The binding site on this DUF1330 domain-containing protein from Micrococcaceae poses a mixed chemical problem. Nonpolar side chains lie among the acidic residues of a helical surface, beside a strand and loop rich in serine. A binder, here a 126-residue nanobody, has to cover the nonpolar surface while compensating polar groups for the water they lose.

Target sequence: MSAYVVVALEVNEEEQFAEYVEKVADSFGLYSVDVLASSSELEMIEGVAPSERIVILRFESPERARSWYSSPEYQRALPLRHAAADTKFMVTVKGLALA

Starting nanobody: QVQLVESGGGLVQPGGSLRLSCAASGFTDYSYLLYTMGWFRQAPGQGLEAVAAIRASGSVTYYADSVKGRFTISRDNSKNTLYLQMNSLRAEDTAVYYCAAGLGSGFKDRRSPKYWGQGTLVTVSS

Backbone model:
């Protein structure tokens, strides 16, 4: 059963956020993270977006997502995100079972 | 629109060196930094071979056994450019070299890279 991590961000420090993206790349390869979306080019259809940027990551399971978040590779990058951006939310969503 | 454009290929004698470049354009919104960049090659009459790959962090994820110690992959993220320094070239290195970009595990056998260049020819011959 796959899992999705959805992050809503307001980026305040562009150069430092780029450094976060560079550093987090190691964790994506090591934990088989699929980056499905990472964009500030949102098209509003209804409602009010929580932030200007949405990131969507896919994992093979909720356990893999937890392992990734807790990993030394990700945790090394995490302070850069916190310093460079206001995180509106970061949640794990269970995927639907495939038939 | 994303484009990858290789340059630096040519004719060189055995034992010589070449440096390939791949200029990336059309990546927006930090997206270039999300891609693993790499080089593939195709010798005449052969299938496509993965040569080397590197993450945005500078971590090299792959070198083919046939090129270890002779080739060095690098990237300059400020210029969205990928490089392959090829030293001690041999006749068997003759191939068209392709720049490629893939997300996550896109350079493993499970998935193909998303973006490809047109290729640059390297000929190693007396």
């Amino acid at each position: 059963m796959s899992a999705y991590v959805v992050v809503a961000l307001e980026v305040n420090e562009e150069e430092q956020f780029a450094e976060y993206v560079e550093k987090v790349a190691d964790s994506f390869g090591l934990y088989s993270v699929d980056v499905l979306a990472s964009s500030s080019e949102l098209e509003m259809i209804e409602g009010v977006a929580p932030s200007e940027r949405i990131v969507i990551l896919r994992f093979e399971s909720p356990e893999r997502a937890r392992s990734w978040y807790s990993s030394p590779e990700y945790q090394r990058a995490l302070p850069l995100r916190h310093a460079a951006a206001d995180t509106k939310f970061m949640v794990t969503v269970k995927g639907l079972a495939l038939a | 629109q994303v484009q990858l454009v290789e340059s630096g290929g040519g004719l060189v004698q055995p034992g010589g060196s070449l440096r390939l470049s791949c200029a990336a354009s059309g990546f927006t919104d930090y997206s270039y930094l999300l891609y693993t960049m790499g080089w593939f090659r195709q010798a005449p009459g052969q299938g496509l071979e993965a040569v080397a790959a590197i993450r945005a962090s500078g971590s090299v994820t792959y070198y083919a056994d046939s090129v270890k110690g002779r080739f060095t992959i690098s990237r300059d993220n400020s210029k969205n450019t990928l490089y392959l320094q090829m030293n001690s070239l041999r006749a068997e290195d003759t191939a068209v070299y392709y720049c490629a970009a893939g997300l996550g595990s896109g350079f493993k056998d499970r998935r193909s890279p998303k973006y490809w260049g047109q290729g640059t020819l390297v000929t190693v011959s007396s």

All structures and binding outcomes here are predictions, with no laboratory measurement behind them. Numbering is sequential along each chain and follows no antibody scheme.

In the starting design, which is the first lead, the binder's CDR1 residues Y30, L33 and L34 gather around target V21, while binder D29 meets target S39, S40 and R53. CDR2 residues R55, S57 and S59 converge on target D26, and framework N77 hydrogen-bonds to target E22.

## Step 1: K114N

With K114N in CDR3, predicted binding is improved, and the change is kept. Neither lysine nor asparagine holds a steady contact with the target. Elsewhere, hydrogen bonds from binder D29 to target S39 and from binder Y30 to target E14 are lost, so the contacts do not explain the gain.

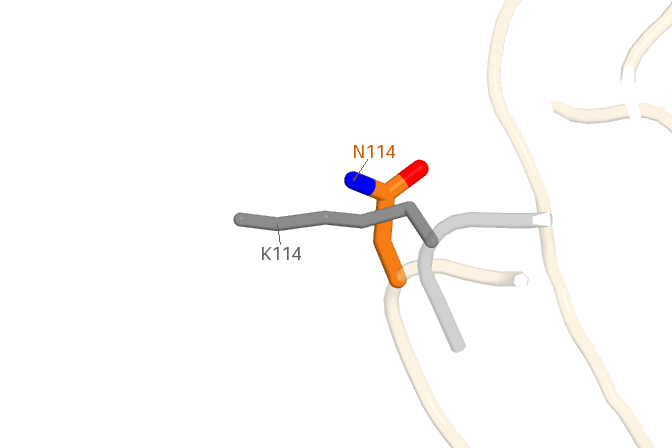
K114N, with the old side chain in gray and the new in orange; target residues, blue in close-ups, are too distant to be drawn here. These views use one predicted model apiece and draw its polar contacts as dashes; the discussion ignores those that don't recur across predictions.

## Step 2: Y30R

The CDR1 variant Y30R is expected to be a much weaker binder than the current lead. The tyrosine lies against target E14, F17, A18 and R53, whereas the arginine variant cannot be placed reliably. Losing the ring and bringing a positive charge near target R53 may both contribute. Y30 stays.

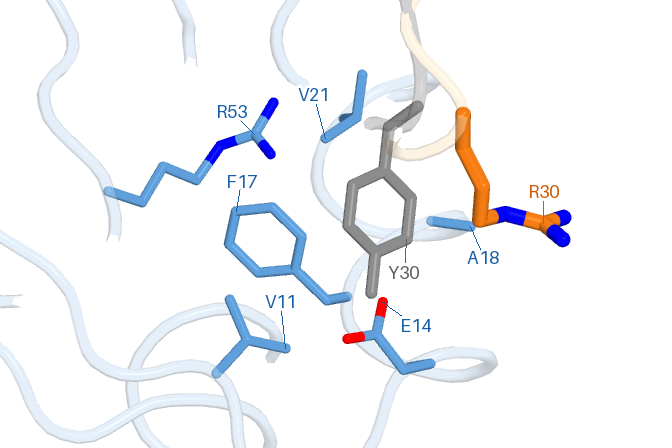
Y30R with target V11, E14, F17, A18, V21 and R53.

## Step 3: T61I

T61I in CDR2 improves predicted binding and joins K114N in the current lead. Neither side chain engages the target steadily, but binder R55 gains packing against target A25. The isoleucine may act indirectly, by influencing how CDR2 sits.

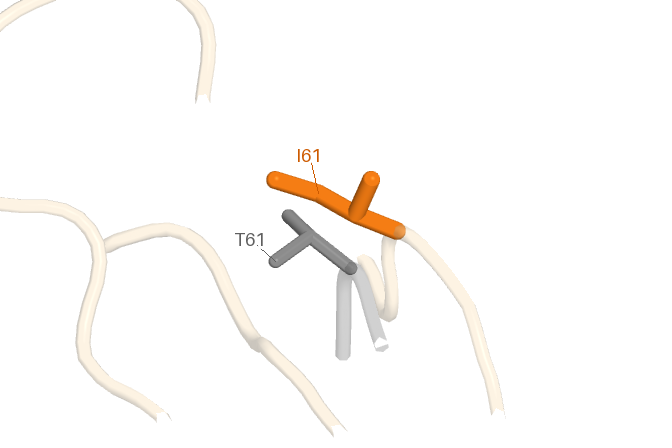
T61I, with no target residue near enough to be drawn.

## Step 4: S59G

Predicted binding is reduced by S59G in CDR2, and the change is dropped. Glycine lacks the hydroxyl that hydrogen-bonds to target D26. Binder R55 now rests against that aspartate but loses its salt bridge to it, along with its contact with target A25. The serine therefore seems to help organize this polar cluster.

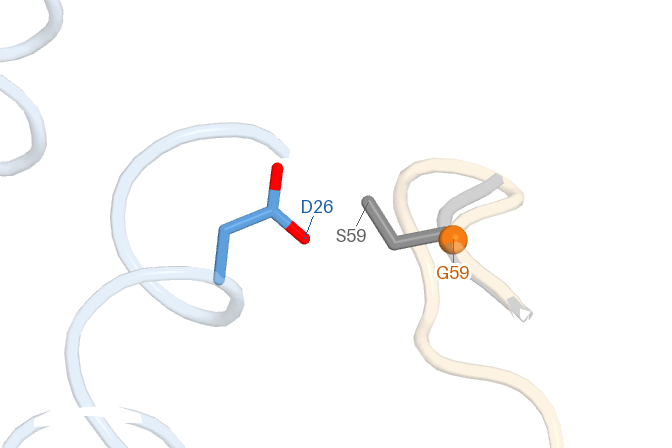
S59G beside target D26.

## Step 5: L33F

L33F in CDR1 sharply reduces predicted binding, so leucine is retained. It fits against A18, V21 and E22 on the target helix. Phenylalanine no longer reaches target A18, and binder R55 parts from target A25. A flat, rigid ring probably matches this surface less well than a branched aliphatic chain.

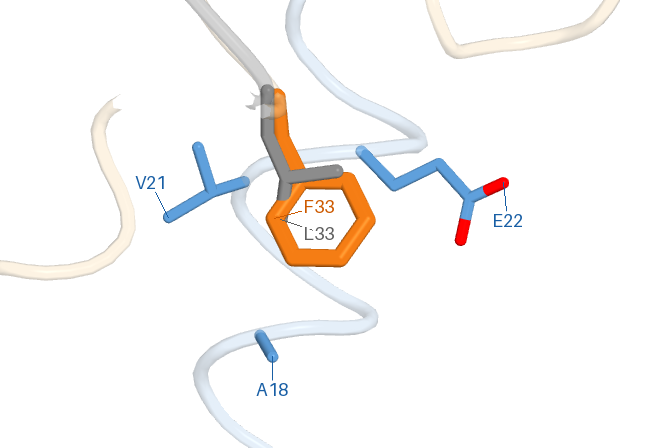
L33F with target A18, V21 and E22.

## Step 6: L34G

A much weaker binder is expected from L34G in CDR1, which is discarded. The leucine contacts target V21, and without its side chain no dependable binding arrangement emerges. Glycine likely leaves nonpolar surface uncovered and may also loosen the loop.

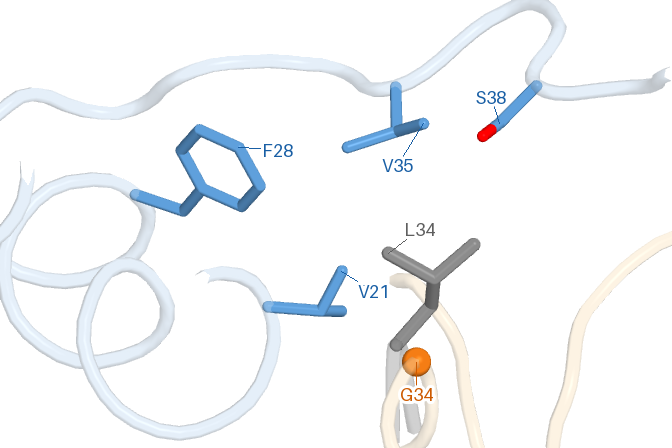
L34G laid onto the earlier design's pose, with target V21, F28, V35 and S38.

## Step 7: L103R

With L103R in CDR3, predicted binding is greatly reduced, and the current lead stands. Leucine only grazes target V35. Arginine hydrogen-bonds to that residue's backbone, but binder L34 loses its contact with target V21. The new bond may be too little to repay the lost packing and the cost of holding a charge beside nonpolar surface.

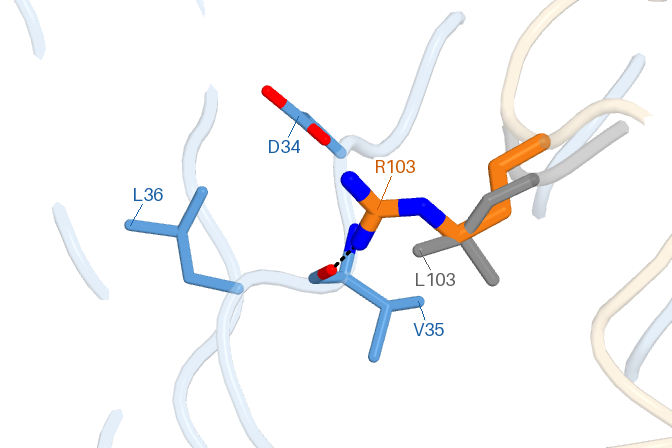
L103R with target D34, V35 and L36.

## Step 8: L34Y

The L34Y variant is expected to be a stronger binder and becomes the current lead. Where leucine meets only target V21, tyrosine also lies against target F28, V35 and S38 and hydrogen-bonds to that serine. Its ring and hydroxyl appear to suit a nonpolar patch with a polar edge, outweighing the loss of a backbone hydrogen bond between binder D29 and target R53.

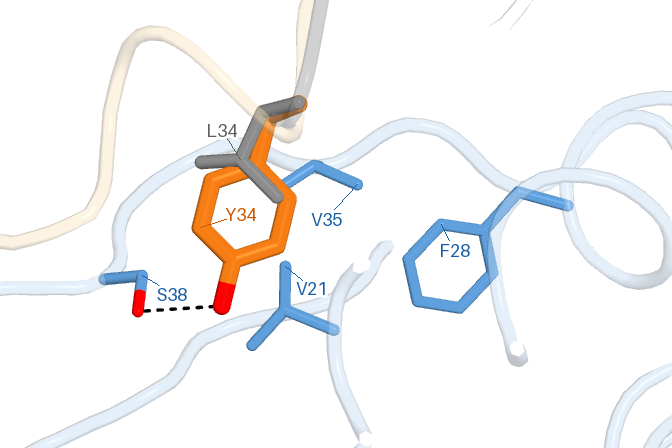
L34Y with target V21, F28, V35 and S38.

## Step 9: Y34R

Y34R greatly reduces predicted binding and is not carried forward. The tyrosine's contacts with target V21, F28, V35 and S38 give way to a complex of uncertain geometry. Arginine is long and can donate hydrogen bonds, but its charge is probably poorly tolerated on this largely hydrophobic patch.

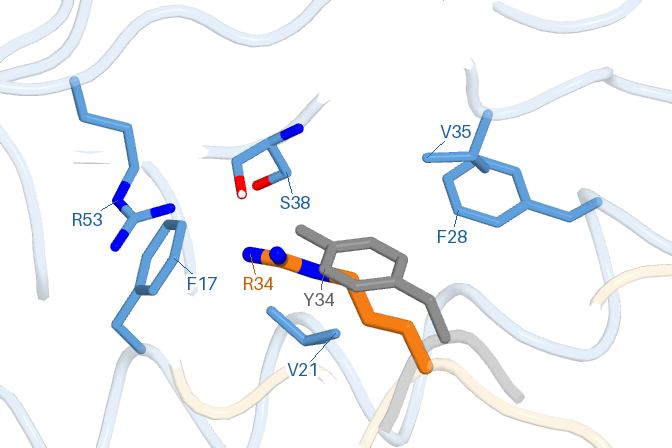
Y34R laid onto the earlier design's pose, with target F17, V21, F28, V35, S38 and R53.

## Step 10: L33W

L33W is expected to give a far weaker binder, and L33 again stays. Leucine sits against target A18, V21 and E22, while the tryptophan variant has no reliable placement. Together with L33F, this suggests that shape limits position 33 and that added hydrophobic bulk is no substitute for fit.

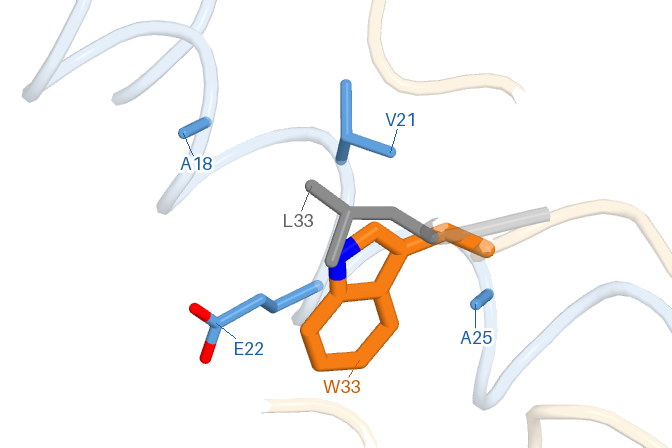
L33W with target A18, V21, E22 and A25.

## Step 11: S59E

Predicted binding is sharply reduced with S59E, which is set aside. The serine's hydrogen bond to target D26 is replaced by a close approach of like charges. Binder R55 also loses its salt bridge to target D26 and its packing on target A25, consistent with repulsion disturbing the surrounding cluster.

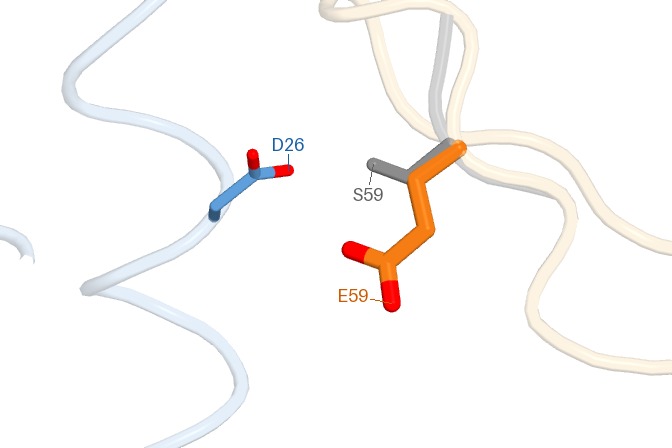
S59E beside target D26.

## Step 12: D29Q

D29Q in CDR1 is expected to make a much weaker binder and is not kept. Aspartate contacts target S39, hydrogen-bonds to target S40 and forms a salt bridge with target R53. Neutral glutamine gives up the salt bridge, although it hydrogen-bonds to target S39 and the backbone of target S40 and E41.

The nanobody also shifts. Binder T28, Y34 and R55 gain contacts with target S38, V24 and E22, respectively, while binder Y30, L33 and R55 lose those with target A18, E22 and A25. The charge pair plausibly holds CDR1 in register, a role the new contacts do not seem to replace.

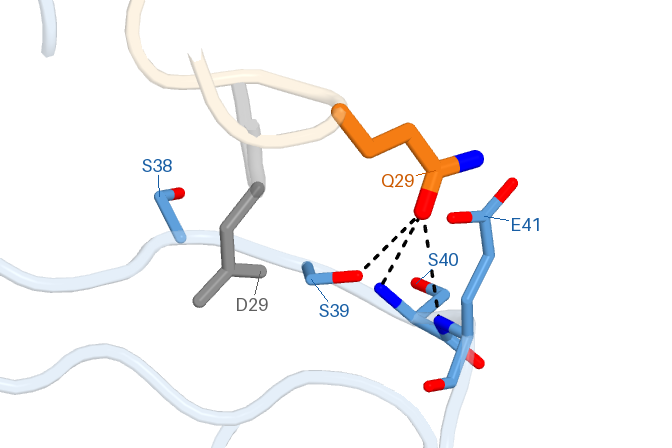
D29Q, with the old binder laid onto the new pose, beside target S38, S39, S40 and E41.

## Step 13: S57Y

For S57Y in CDR2, predicted binding is greatly reduced, leaving the current lead in place. Serine hydrogen-bonds to target D26, whereas tyrosine yields no trustworthy model of the complex. Its hydroxyl sits much farther from the backbone, and the intervening ring may crowd the target helix.

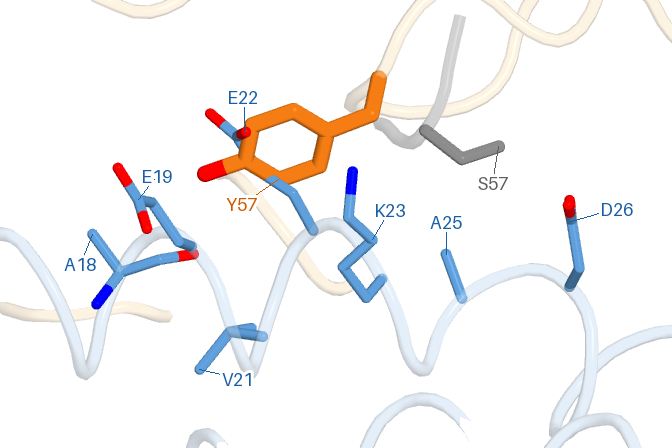
S57Y laid onto the earlier design's pose, with target A18, E19, V21, E22, K23, A25 and D26.

## Step 14: R55Y

A weaker binder is expected from R55Y in CDR2, so arginine remains. It touches target A25 and forms a salt bridge with target D26. Tyrosine lies against target A25, D26 and G29, but this broader packing apparently does not fully make up for the missing charge.

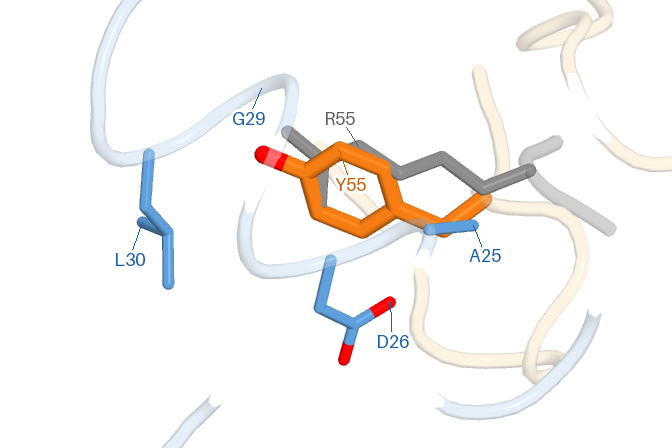
R55Y with target A25, D26, G29 and L30.

## Step 15: Y34F

Y34F sharply reduces predicted binding and is dropped. Phenylalanine preserves the packing against target V21, F28, V35 and S38 but cannot hydrogen-bond to the serine. New packing of binder D29 on target R53 and binder Y30 on target E14 does not compensate. Since only the hydroxyl is removed, its bond is probably central to the value of Y34.

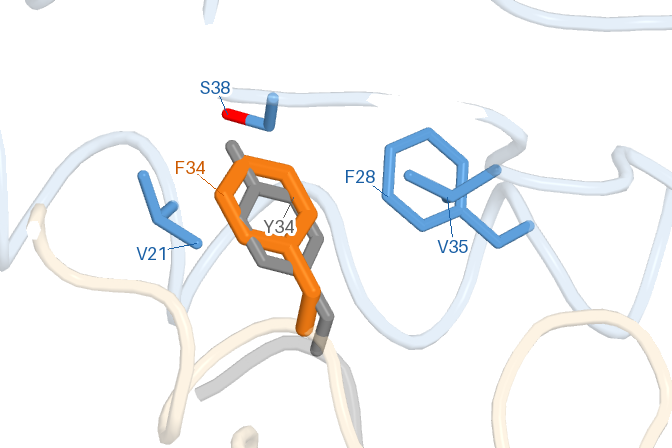
Y34F with target V21, F28, V35 and S38.

## Step 16: S59Y

The S59Y variant is expected to be a far weaker binder, and serine is retained. Its hydrogen bond to target D26 gives way to a glancing contact from tyrosine. Glycine, glutamate and tyrosine all lose this bond, and the heavier penalties for the latter two suggest that negative charge or bulk adds a further cost.

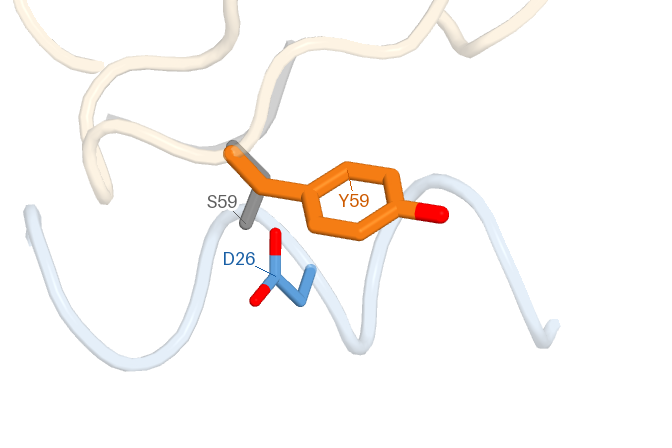
S59Y beside target D26.

## What the target favors

The best design overall carries L34Y/T61I/K114N. Its interface is modelled with confidence, and it is expected to be a much stronger binder than the starting nanobody.

Final sequence: QVQLVESGGGLVQPGGSLRLSCAASGFTDYSYLYYTMGWFRQAPGQGLEAVAAIRASGSVIYYADSVKGRFTISRDNSKNTLYLQMNSLRAEDTAVYYCAAGLGSGFKDRRSPNYWGQGTLVTVSS

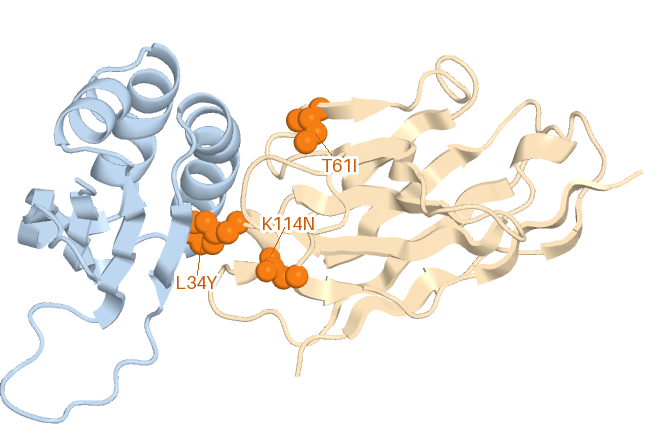
The whole final complex, with the target in pale blue, the binder in pale orange and the side chains changed by L34Y/T61I/K114N as orange spheres.

The predictions favor an interface carried by CDR1 and CDR2. In CDR1, they favor a negative charge at binder position 29 facing target R53, an aromatic ring at 30 against target F17 and A18, and a leucine-sized aliphatic chain at 33 on the helix. Binder position 34 does best with tyrosine, whose ring covers target V21, F28 and V35 while its hydroxyl bonds to target S38.

In CDR2, the preferred partners for target D26 are a positive charge at 55 and small hydrogen-bond donors at 57 and 59. Framework N77 keeps its bond to target E22, though its importance is untested. Binder I61 and N114 are favored without steady target contacts of their own.

The predictions disfavor aromatic bulk at binder positions 33, 57 and 59, arginine at 30, 34 or 103, glycine at 34 or 59, and an acid beside target D26. They also argue against trading either salt bridge for extra neutral contacts.